# Reading a Binder Interface: A Small Protein Against a PIN-like Domain

The surface to be covered is mixed. Two tryptophans offer broad, greasy patches, several arginines bring positive charge, and an exposed strand leaves its backbone open to pairing. A good binder has to satisfy all three features at once.

The target is a DUF5615 family PIN-like protein from an Actinomycetes bacterium, and the sequence shown may be one domain of it. The binder is a minibinder, a small single-chain protein of 68 residues. Every structure and outcome below is computed, not measured, and experiments might disagree.

Target sequence: MRRRSALRLLLDANLSSRRIGSPLRERGQDLRVIADERAYEGLADELLIELASTDNRILITRSSRHFAPICRTWAEAGREHAGVILIWMLSHRQFGEIVQGVERWLDATSDPAGWRGIVVSI

Starting binder sequence: RTLAELLRELPEDPEAELDEDGVIHIVIDKETGMYIVGPPKKDEKITTKEQVQAAAREFKNDLLKRLE

On the target, Trp88 and Met89 lie in one loop, Trp105 sits in a helix beside Arg104, and Arg65 and Arg72 line another helical face. The open strand runs from Ile118 to Ile122. In the starting model, the binder's strand 3 pairs with that strand through the backbones of Tyr35 and Val37. Its side chains Leu3, Ile28, Met34 and Ile36 meet Trp105, while Glu17, Asp19, His25 and Tyr35 gather around Trp88.

## Strand 3 and the two tryptophans

The first design makes three substitutions: glutamic acid 17 to aspartic acid in strand 1, methionine 34 to glutamine in strand 3, and lysine 41 to glutamic acid in a loop. Predicted affinity is far lower, so the start remains the best design so far. Glu17 had rested against target Trp88 and Met34 against Arg104 and Trp105, while Lys41 had no lasting contact. The model no longer places this binder with confidence, so new contacts cannot be read. Swapping greasy Met34 for a polar side chain beside a tryptophan may contribute, but the three changes are not separated.

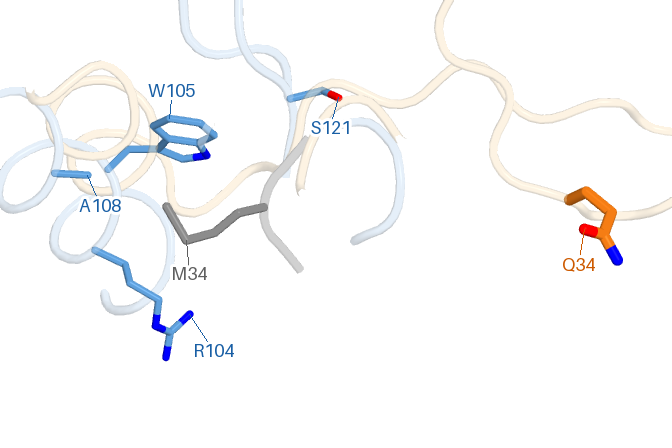
Methionine 34 to glutamine, with the old side chain gray, the new one orange and target residues Arg104, Trp105, Ala108 and Ser121 blue; the variant is laid onto the earlier design's pose. Throughout, dashed lines are the polar contacts of just the one model drawn; only those that persist from model to model count as bonds in the text.

The next design takes arginine 1 to valine, histidine 25 to tyrosine in strand 2, and leucine 63 to isoleucine in helix 2. It is predicted to weaken binding greatly, and the best design so far stays put. Tyr25 still lies against target Trp88 but loses the hydrogen bond that His25 made to Ser121. Positions 1 and 63 keep only light contact. Binder Glu20 gains a salt bridge with Arg65, yet Asp19 leaves Trp88 and Ile36 leaves Trp105. The lost polar contact at Ser121 is one plausible cost.

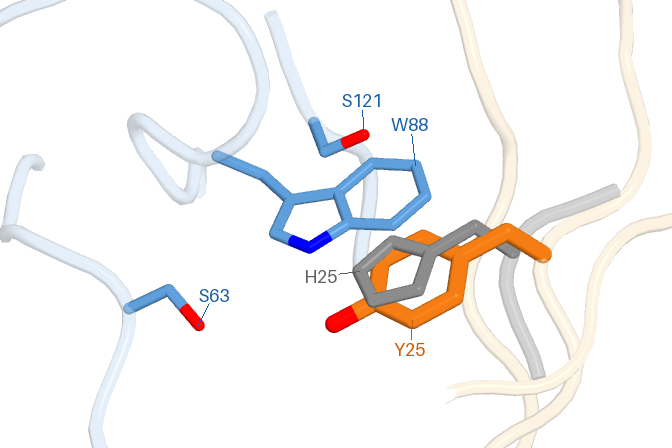
Histidine 25 to tyrosine, shown with target residues Ser63, Trp88 and Ser121.

Now consider aspartic acid 21 to leucine, in a loop, together with tyrosine 35 to serine in strand 3. This pair is expected to hurt, and it is not carried forward. Leu21 still touches target Arg65, as Asp21 did. Ser35 keeps the backbone pairing with Ser121 but gives up the side-chain contacts with Trp88, Met89 and Ser121. Elsewhere, His25 loses its hydrogen bond to Ser121. Serine is probably too small to replace what the tyrosine ring covered.

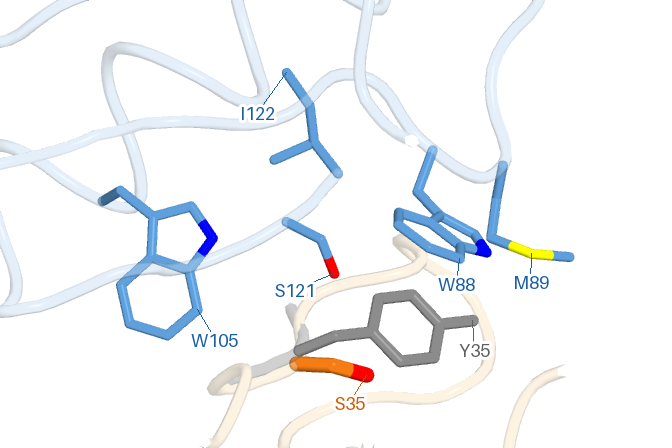
Tyrosine 35 to serine, shown with target residues Trp88, Met89, Trp105, Ser121 and Ile122.

## The strand edge and the Arg104 side

Three neighbors change in this design: threonine 32 to tyrosine, in the loop before strand 3, tyrosine 35 to phenylalanine, and isoleucine 36 to valine. The modelled interaction gets much weaker, and the substitutions are dropped. Tyr32 actually reaches more of the target, touching Arg104, Trp105 and Ala108. But the whole pose shifts: Phe35 now meets Trp105 and Val120 instead of the Trp88 side, Val36 takes over the backbone pairing with Val119 that Val37 had made, and Met34 loses both its partners. The likely lesson is that added contact at one spot does not pay for a displaced strand.

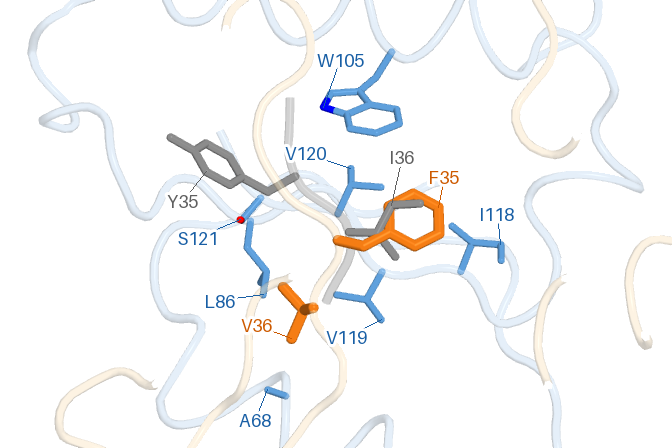
Tyrosine 35 to phenylalanine and isoleucine 36 to valine, shown with target residues Ala68, Leu86, Trp105, Ile118, Val119, Val120 and Ser121.

The following design changes aspartic acid 19 to asparagine in strand 1, and proline 40 to aspartic acid and lysine 41 to isoleucine in the loop after strand 3. Predicted affinity is essentially unchanged, and the best design so far is kept. Asp40 forms a salt bridge with target Arg72, where Pro40 had only rested against it. Asn19, however, has little left of the contact with Trp88, and Leu3 loses its backbone pairing with Ala108. Ile41 finds no lasting partner. The new charge pair may be offset by these losses.

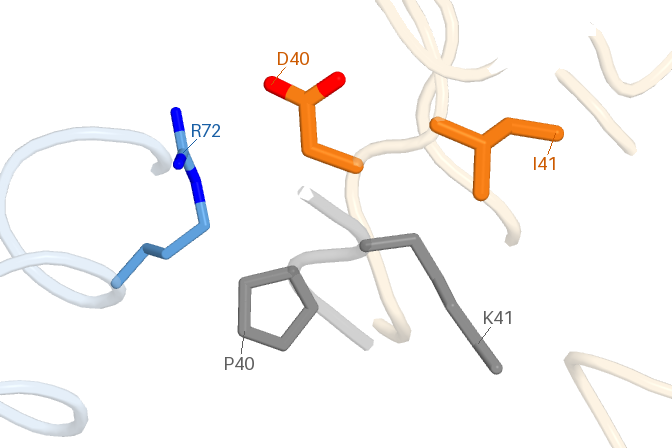
Proline 40 to aspartic acid and lysine 41 to isoleucine, with the old binder laid onto the new pose and target residue Arg72 shown.

Next come aspartic acid 21 to asparagine, histidine 25 to arginine, and tyrosine 35 to glutamine. The combination brings a predicted loss and is set aside. Asn21 moves from target Arg65 to Ala68. Arg25 keeps both the contact with Trp88 and the hydrogen bond to Ser121. Gln35 keeps the backbone pairing with Ser121 and adds a hydrogen bond there, but no longer covers Trp88 or Met89. An extra polar contact may not make up for the missing aromatic surface.

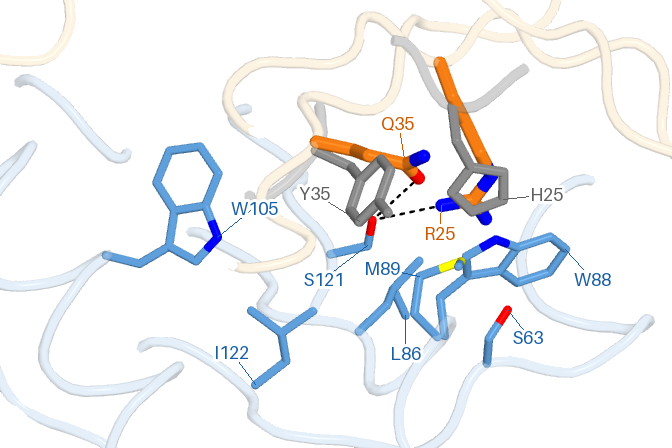
Tyrosine 35 to glutamine and histidine 25 to arginine, shown with target residues Ser63, Leu86, Trp88, Met89, Trp105, Ser121 and Ile122.

Turning to the Trp105 side, this design carries threonine 32 to valine, methionine 34 to serine, and isoleucine 36 to methionine. It is predicted to weaken binding, so nothing is carried forward. Val32 keeps the contacts of Thr32 with target Arg104, including the hydrogen bond from its own backbone. Ser34 still meets Trp105 but loses Arg104. Met36 leaves Trp105 for Ile118 and Val120. With a smaller side chain at 34 and a different reach at 36, Trp105 is probably less well covered.

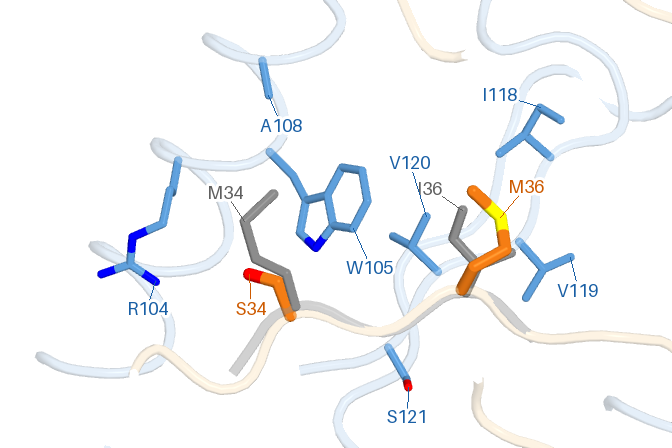
Methionine 34 to serine and isoleucine 36 to methionine, shown with target residues Arg104, Trp105, Ala108, Ile118, Val119, Val120 and Ser121.

## His25 and Tyr35 beside Trp88

Histidine 25 to tyrosine returns here, now paired with lysine 41 to glutamine. Predicted affinity is far lower, and the best design so far stands. As before, Tyr25 rests on target Trp88 without the hydrogen bond to Ser121. Gln41 makes only slight contact with Arg72. Glu17 and Asp19 also come away from Trp88, and Leu3 from Trp105. Since Lys41 had no lasting contact to lose, the change at 25 is the likelier source of trouble, though the pair is not separated.

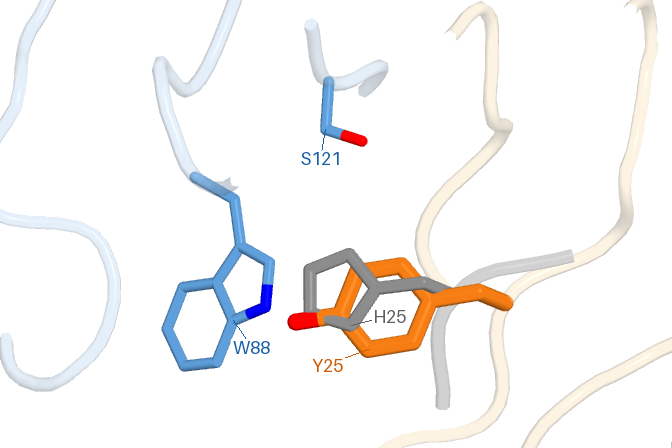
Histidine 25 to tyrosine, shown with target residues Trp88 and Ser121.

Another design combines proline 14 to isoleucine, in a loop away from the target, with histidine 25 to arginine and tyrosine 35 to asparagine. It is expected to hurt, and is not kept. Arg25 still lies on target Trp88, this time without the hydrogen bond to Ser121. Asn35 holds only the backbone pairing with Ser121. Val37 picks up Trp88, but Glu17 and Asp19 leave it. Asparagine, small and polar, probably cannot cover the surface that the tyrosine did.

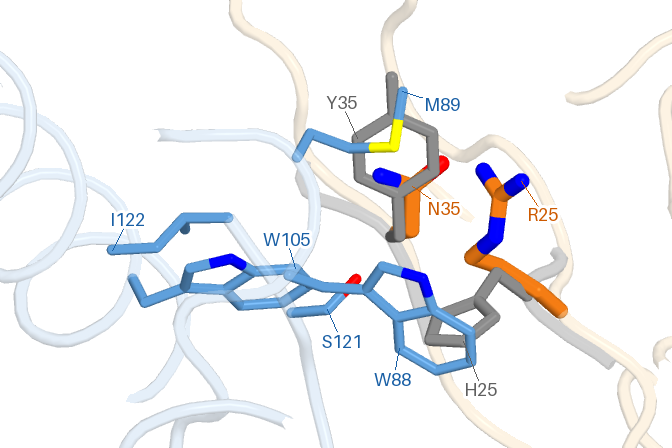
Tyrosine 35 to asparagine and histidine 25 to arginine, shown with target residues Trp88, Met89, Trp105, Ser121 and Ile122.

## The loops facing Arg65 and Arg72

Aspartic acid 21 to leucine is tried again, now with lysine 42 to proline and threonine 48 to serine, both in loops without lasting target contact. The modelled interaction gets stronger, and all three substitutions enter the best design so far. Leu21 touches target Arg65 just as Asp21 did. Nearby, Glu20 gains a salt bridge with Arg65 and His25 reaches Met89, while Glu17 and Tyr35 lose Trp88. The new charge pair may help, but the contacts do not show how much each substitution contributes.

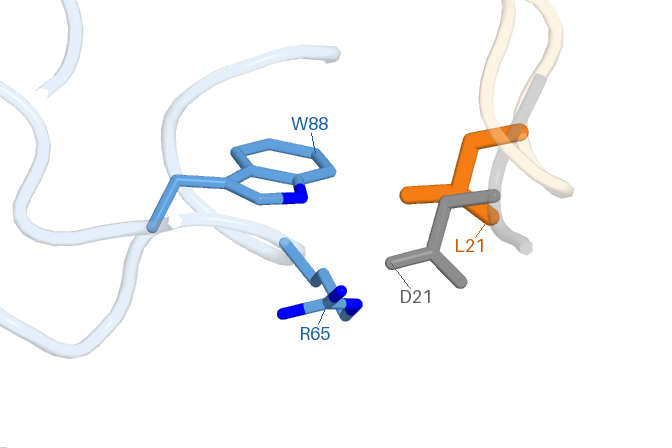
Aspartic acid 21 to leucine, shown with target residues Arg65 and Trp88.

From this new baseline, a design takes arginine 1 to valine, leucine 21 to phenylalanine, and histidine 25 to methionine. Binding is predicted to weaken greatly, and the three are discarded. Phe21 looks attractive alone, touching both target Arg65 and Trp88. Val1 brushes a few more residues than Arg1 did. But Met25 gives up Trp88, Met89 and the hydrogen bond to Ser121, keeping only a faint touch on Ser121. Methionine cannot hydrogen-bond as histidine does, which may be part of the cost.

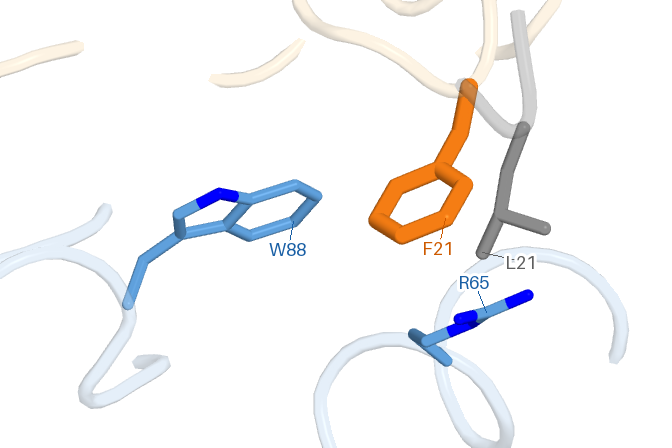
Leucine 21 to phenylalanine, shown with target residues Arg65 and Trp88.

The next set is valine 23 to aspartic acid in strand 2, proline 39 to phenylalanine in the loop after strand 3, and asparagine 61 to aspartic acid in helix 2. It brings a predicted gain, and all three join the best design so far. Val23 had rested on target Trp88; Asp23 instead forms a salt bridge with Arg72. Phe39 fills a spot where Pro39 had no lasting contact, meeting Cys71, Arg72 and Val119. Asp61 touches nothing. Leu21 also reaches Pro69, and Pro42 reaches Glu76. Opposite charge at 23 and added greasy surface at 39 both suit their surroundings, but their shares are unknown.

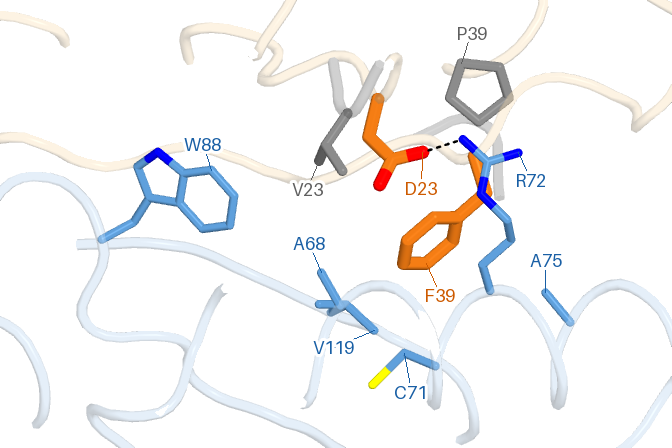
Proline 39 to phenylalanine and valine 23 to aspartic acid, shown with target residues Ala68, Cys71, Arg72, Ala75, Trp88 and Val119.

Here glutamic acid 17 changes to isoleucine, leucine 21 to asparagine, and serine 48 to threonine. The prediction is a near tie, so the best design so far is unchanged. Ile17 settles on target Trp88, which Glu17 no longer reached. Asn21 keeps Arg65, trades Pro69 and Trp88 for Ala68, and makes a hydrogen bond to Arg72 from its backbone. Meanwhile, Glu20 loses its salt bridge with Arg65 and His25 loses Met89. Gains and losses may roughly cancel.

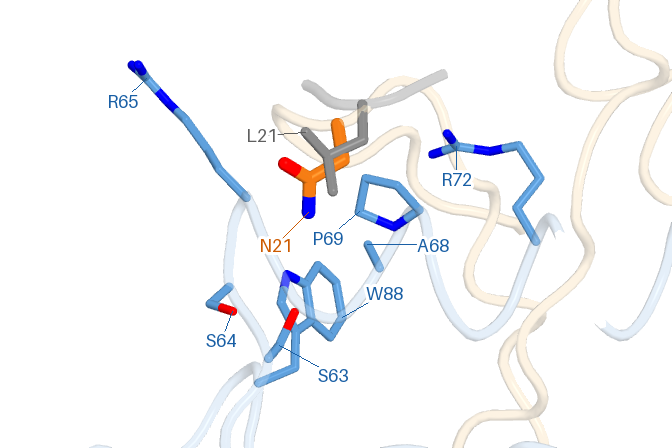
Leucine 21 to asparagine, shown with target residues Ser63, Ser64, Arg65, Ala68, Pro69, Arg72 and Trp88.

## The chain ends and the inner strands

Attention moves to the helices: leucine 3 to lysine and leucine 6 to tyrosine in helix 1, and arginine 66 to tryptophan in helix 2. The modelled interaction becomes far weaker, and the design is rejected. Lys3 keeps its backbone pairing with target Ala108 and gains a hydrogen bond to the backbone of Gly114, but leaves greasy Ile118. Tyr6 stays on Ala108. Trp66 loses everything Arg66 had: a salt bridge with Glu80 and a hydrogen bond to the backbone of Arg116. Tryptophan carries no charge to pair with Glu80, a likely part of the loss.

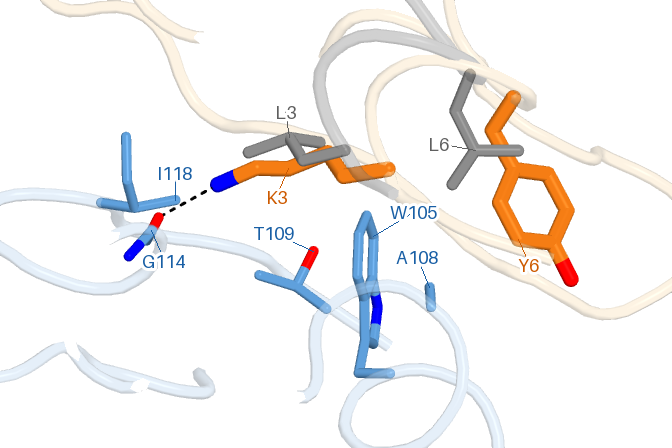
Leucine 3 to lysine and leucine 6 to tyrosine, shown with target residues Trp105, Ala108, Thr109, Gly114 and Ile118.

Arginine 66 changes again, this time to alanine, alongside threonine 2 to isoleucine and glutamic acid 20 to leucine. Predicted affinity drops sharply, and the best design so far holds. The model gives no trustworthy placement, so only the old contacts can be discussed. Arg66 had its salt bridge with target Glu80 and its hydrogen bond to the backbone of Arg116; Glu20 had its salt bridge with Arg65. Both replacements are uncharged, so two charge pairs become impossible, which plausibly matters.

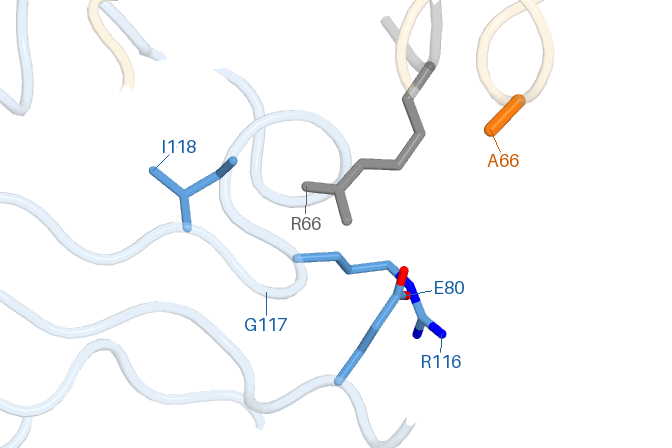
Arginine 66 to alanine, laid onto the earlier design's pose, with target residues Glu80, Arg116, Gly117 and Ile118 shown.

At the front end of the chain, arginine 1 becomes glycine, while isoleucine 28 in strand 2 becomes valine. The pair is predicted to strengthen binding, and both substitutions are carried forward. Arg1 had only grazed target Asp107, Ala108 and Thr109. Gly1 hydrogen-bonds through its backbone with Asp107 and Ser110, and Thr2 now pairs with the backbone of Ala108. Val28 stays on Trp105, as Ile28 did. The visible change is at the chain end, where a residue without a bulky side chain may let the backbone come close.

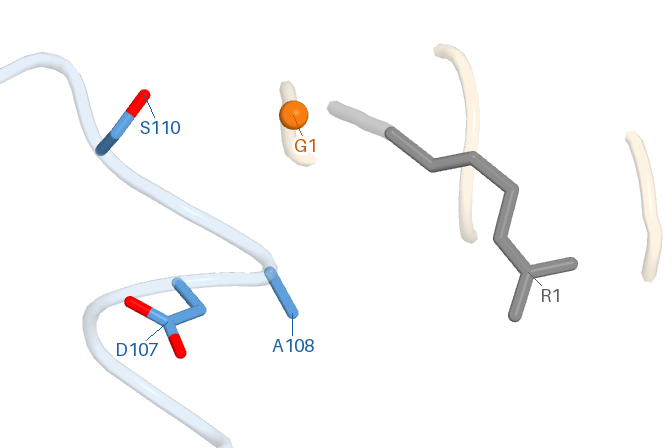
Arginine 1 to glycine, shown with target residues Asp107, Ala108 and Ser110.

A further design tests leucine 3 to phenylalanine and aspartic acid 19 to isoleucine. It is expected to hurt badly, and neither is kept. Leu3 had rested on target Ile118 and Asp19 on Trp88. No reliable placement emerges for the variant, so its contacts cannot explain the result. The larger ring at position 3 may fit poorly, but the two substitutions are not separated.

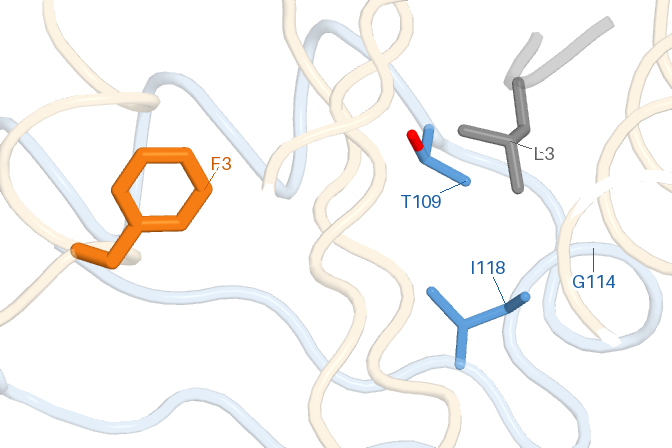
Leucine 3 to phenylalanine, laid onto the earlier design's pose, with target residues Thr109, Gly114 and Ile118 shown.

Valine 28 goes back to isoleucine in this design, and tyrosine 35 changes to lysine. Predicted affinity is about level, so the best design so far is retained. Ile28 rests on target Trp105 just as Val28 did. Lys35 keeps the backbone pairing with Ser121 but loses side-chain contact with Met89 and Ser121, and His25 also leaves Met89. Leu6 gains Ala108. The contacts alone would suggest a loss, so they do not fully explain the tie.

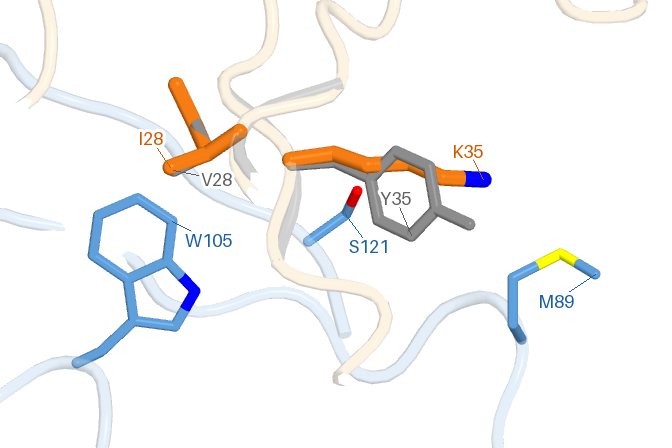
Tyrosine 35 to lysine and valine 28 to isoleucine, shown with target residues Met89, Trp105 and Ser121.

## The assembled interface

The overall best design is the one completed by glycine 1 and valine 28. It also carries Leu21, Asp23, Phe39, Pro42, Ser48 and Asp61, and is predicted to bind far more strongly than the start.

Final binder sequence: GTLAELLRELPEDPEAELDELGDIHIVVDKETGMYIVGFPKPDEKITSKEQVQAAAREFKDDLLKRLE

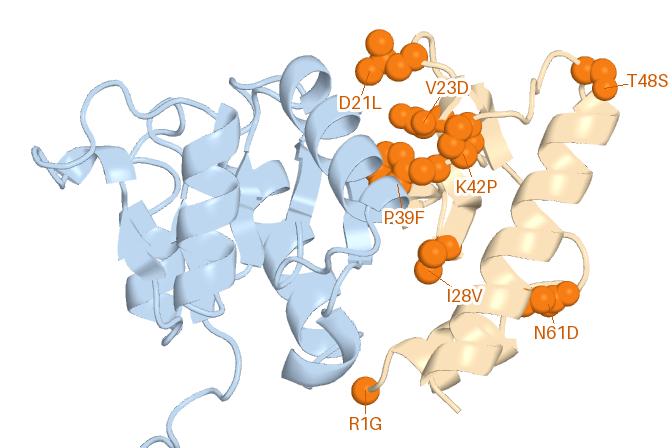
The whole final complex, with the target pale blue, the binder pale orange and the side chains that differ from the start as orange spheres.

## What this target wants from a binder

The predictions favor a strand that pairs with the target's open edge, through the backbones of residues 35 and 37, with greasy side chains against Trp105. Met34 is best kept: glutamine and serine there both came with predicted losses, though never alone. Valine and isoleucine at 28 look interchangeable.

Beside Trp88, the predictions favor His25, which combines contact with the tryptophan and a hydrogen bond to Ser121. Tyrosine, arginine and methionine all appeared in weaker designs, always with other changes. Tyr35 is a sound default, since serine, asparagine, glutamine and phenylalanine all came in weaker combinations, but the level result with lysine shows that the ring may not be essential.

Toward the arginines, negative charge is useful: Glu20 faces Arg65 and Asp23 faces Arg72. Phe39 adds greasy contact nearby. At position 21, leucine belongs to the best design, yet asparagine came out level in one combination, so the requirement looks loose.

At the ends, a small Gly1 suits backbone hydrogen bonding, whereas valine there appeared only in much weaker designs. Leu3 should stay greasy and moderate in size. Arg66, which pairs with Glu80, should keep its positive charge; both uncharged replacements accompanied large predicted losses. Above all, avoid trading a charge pair or a well-placed strand for extra contact at a single spot.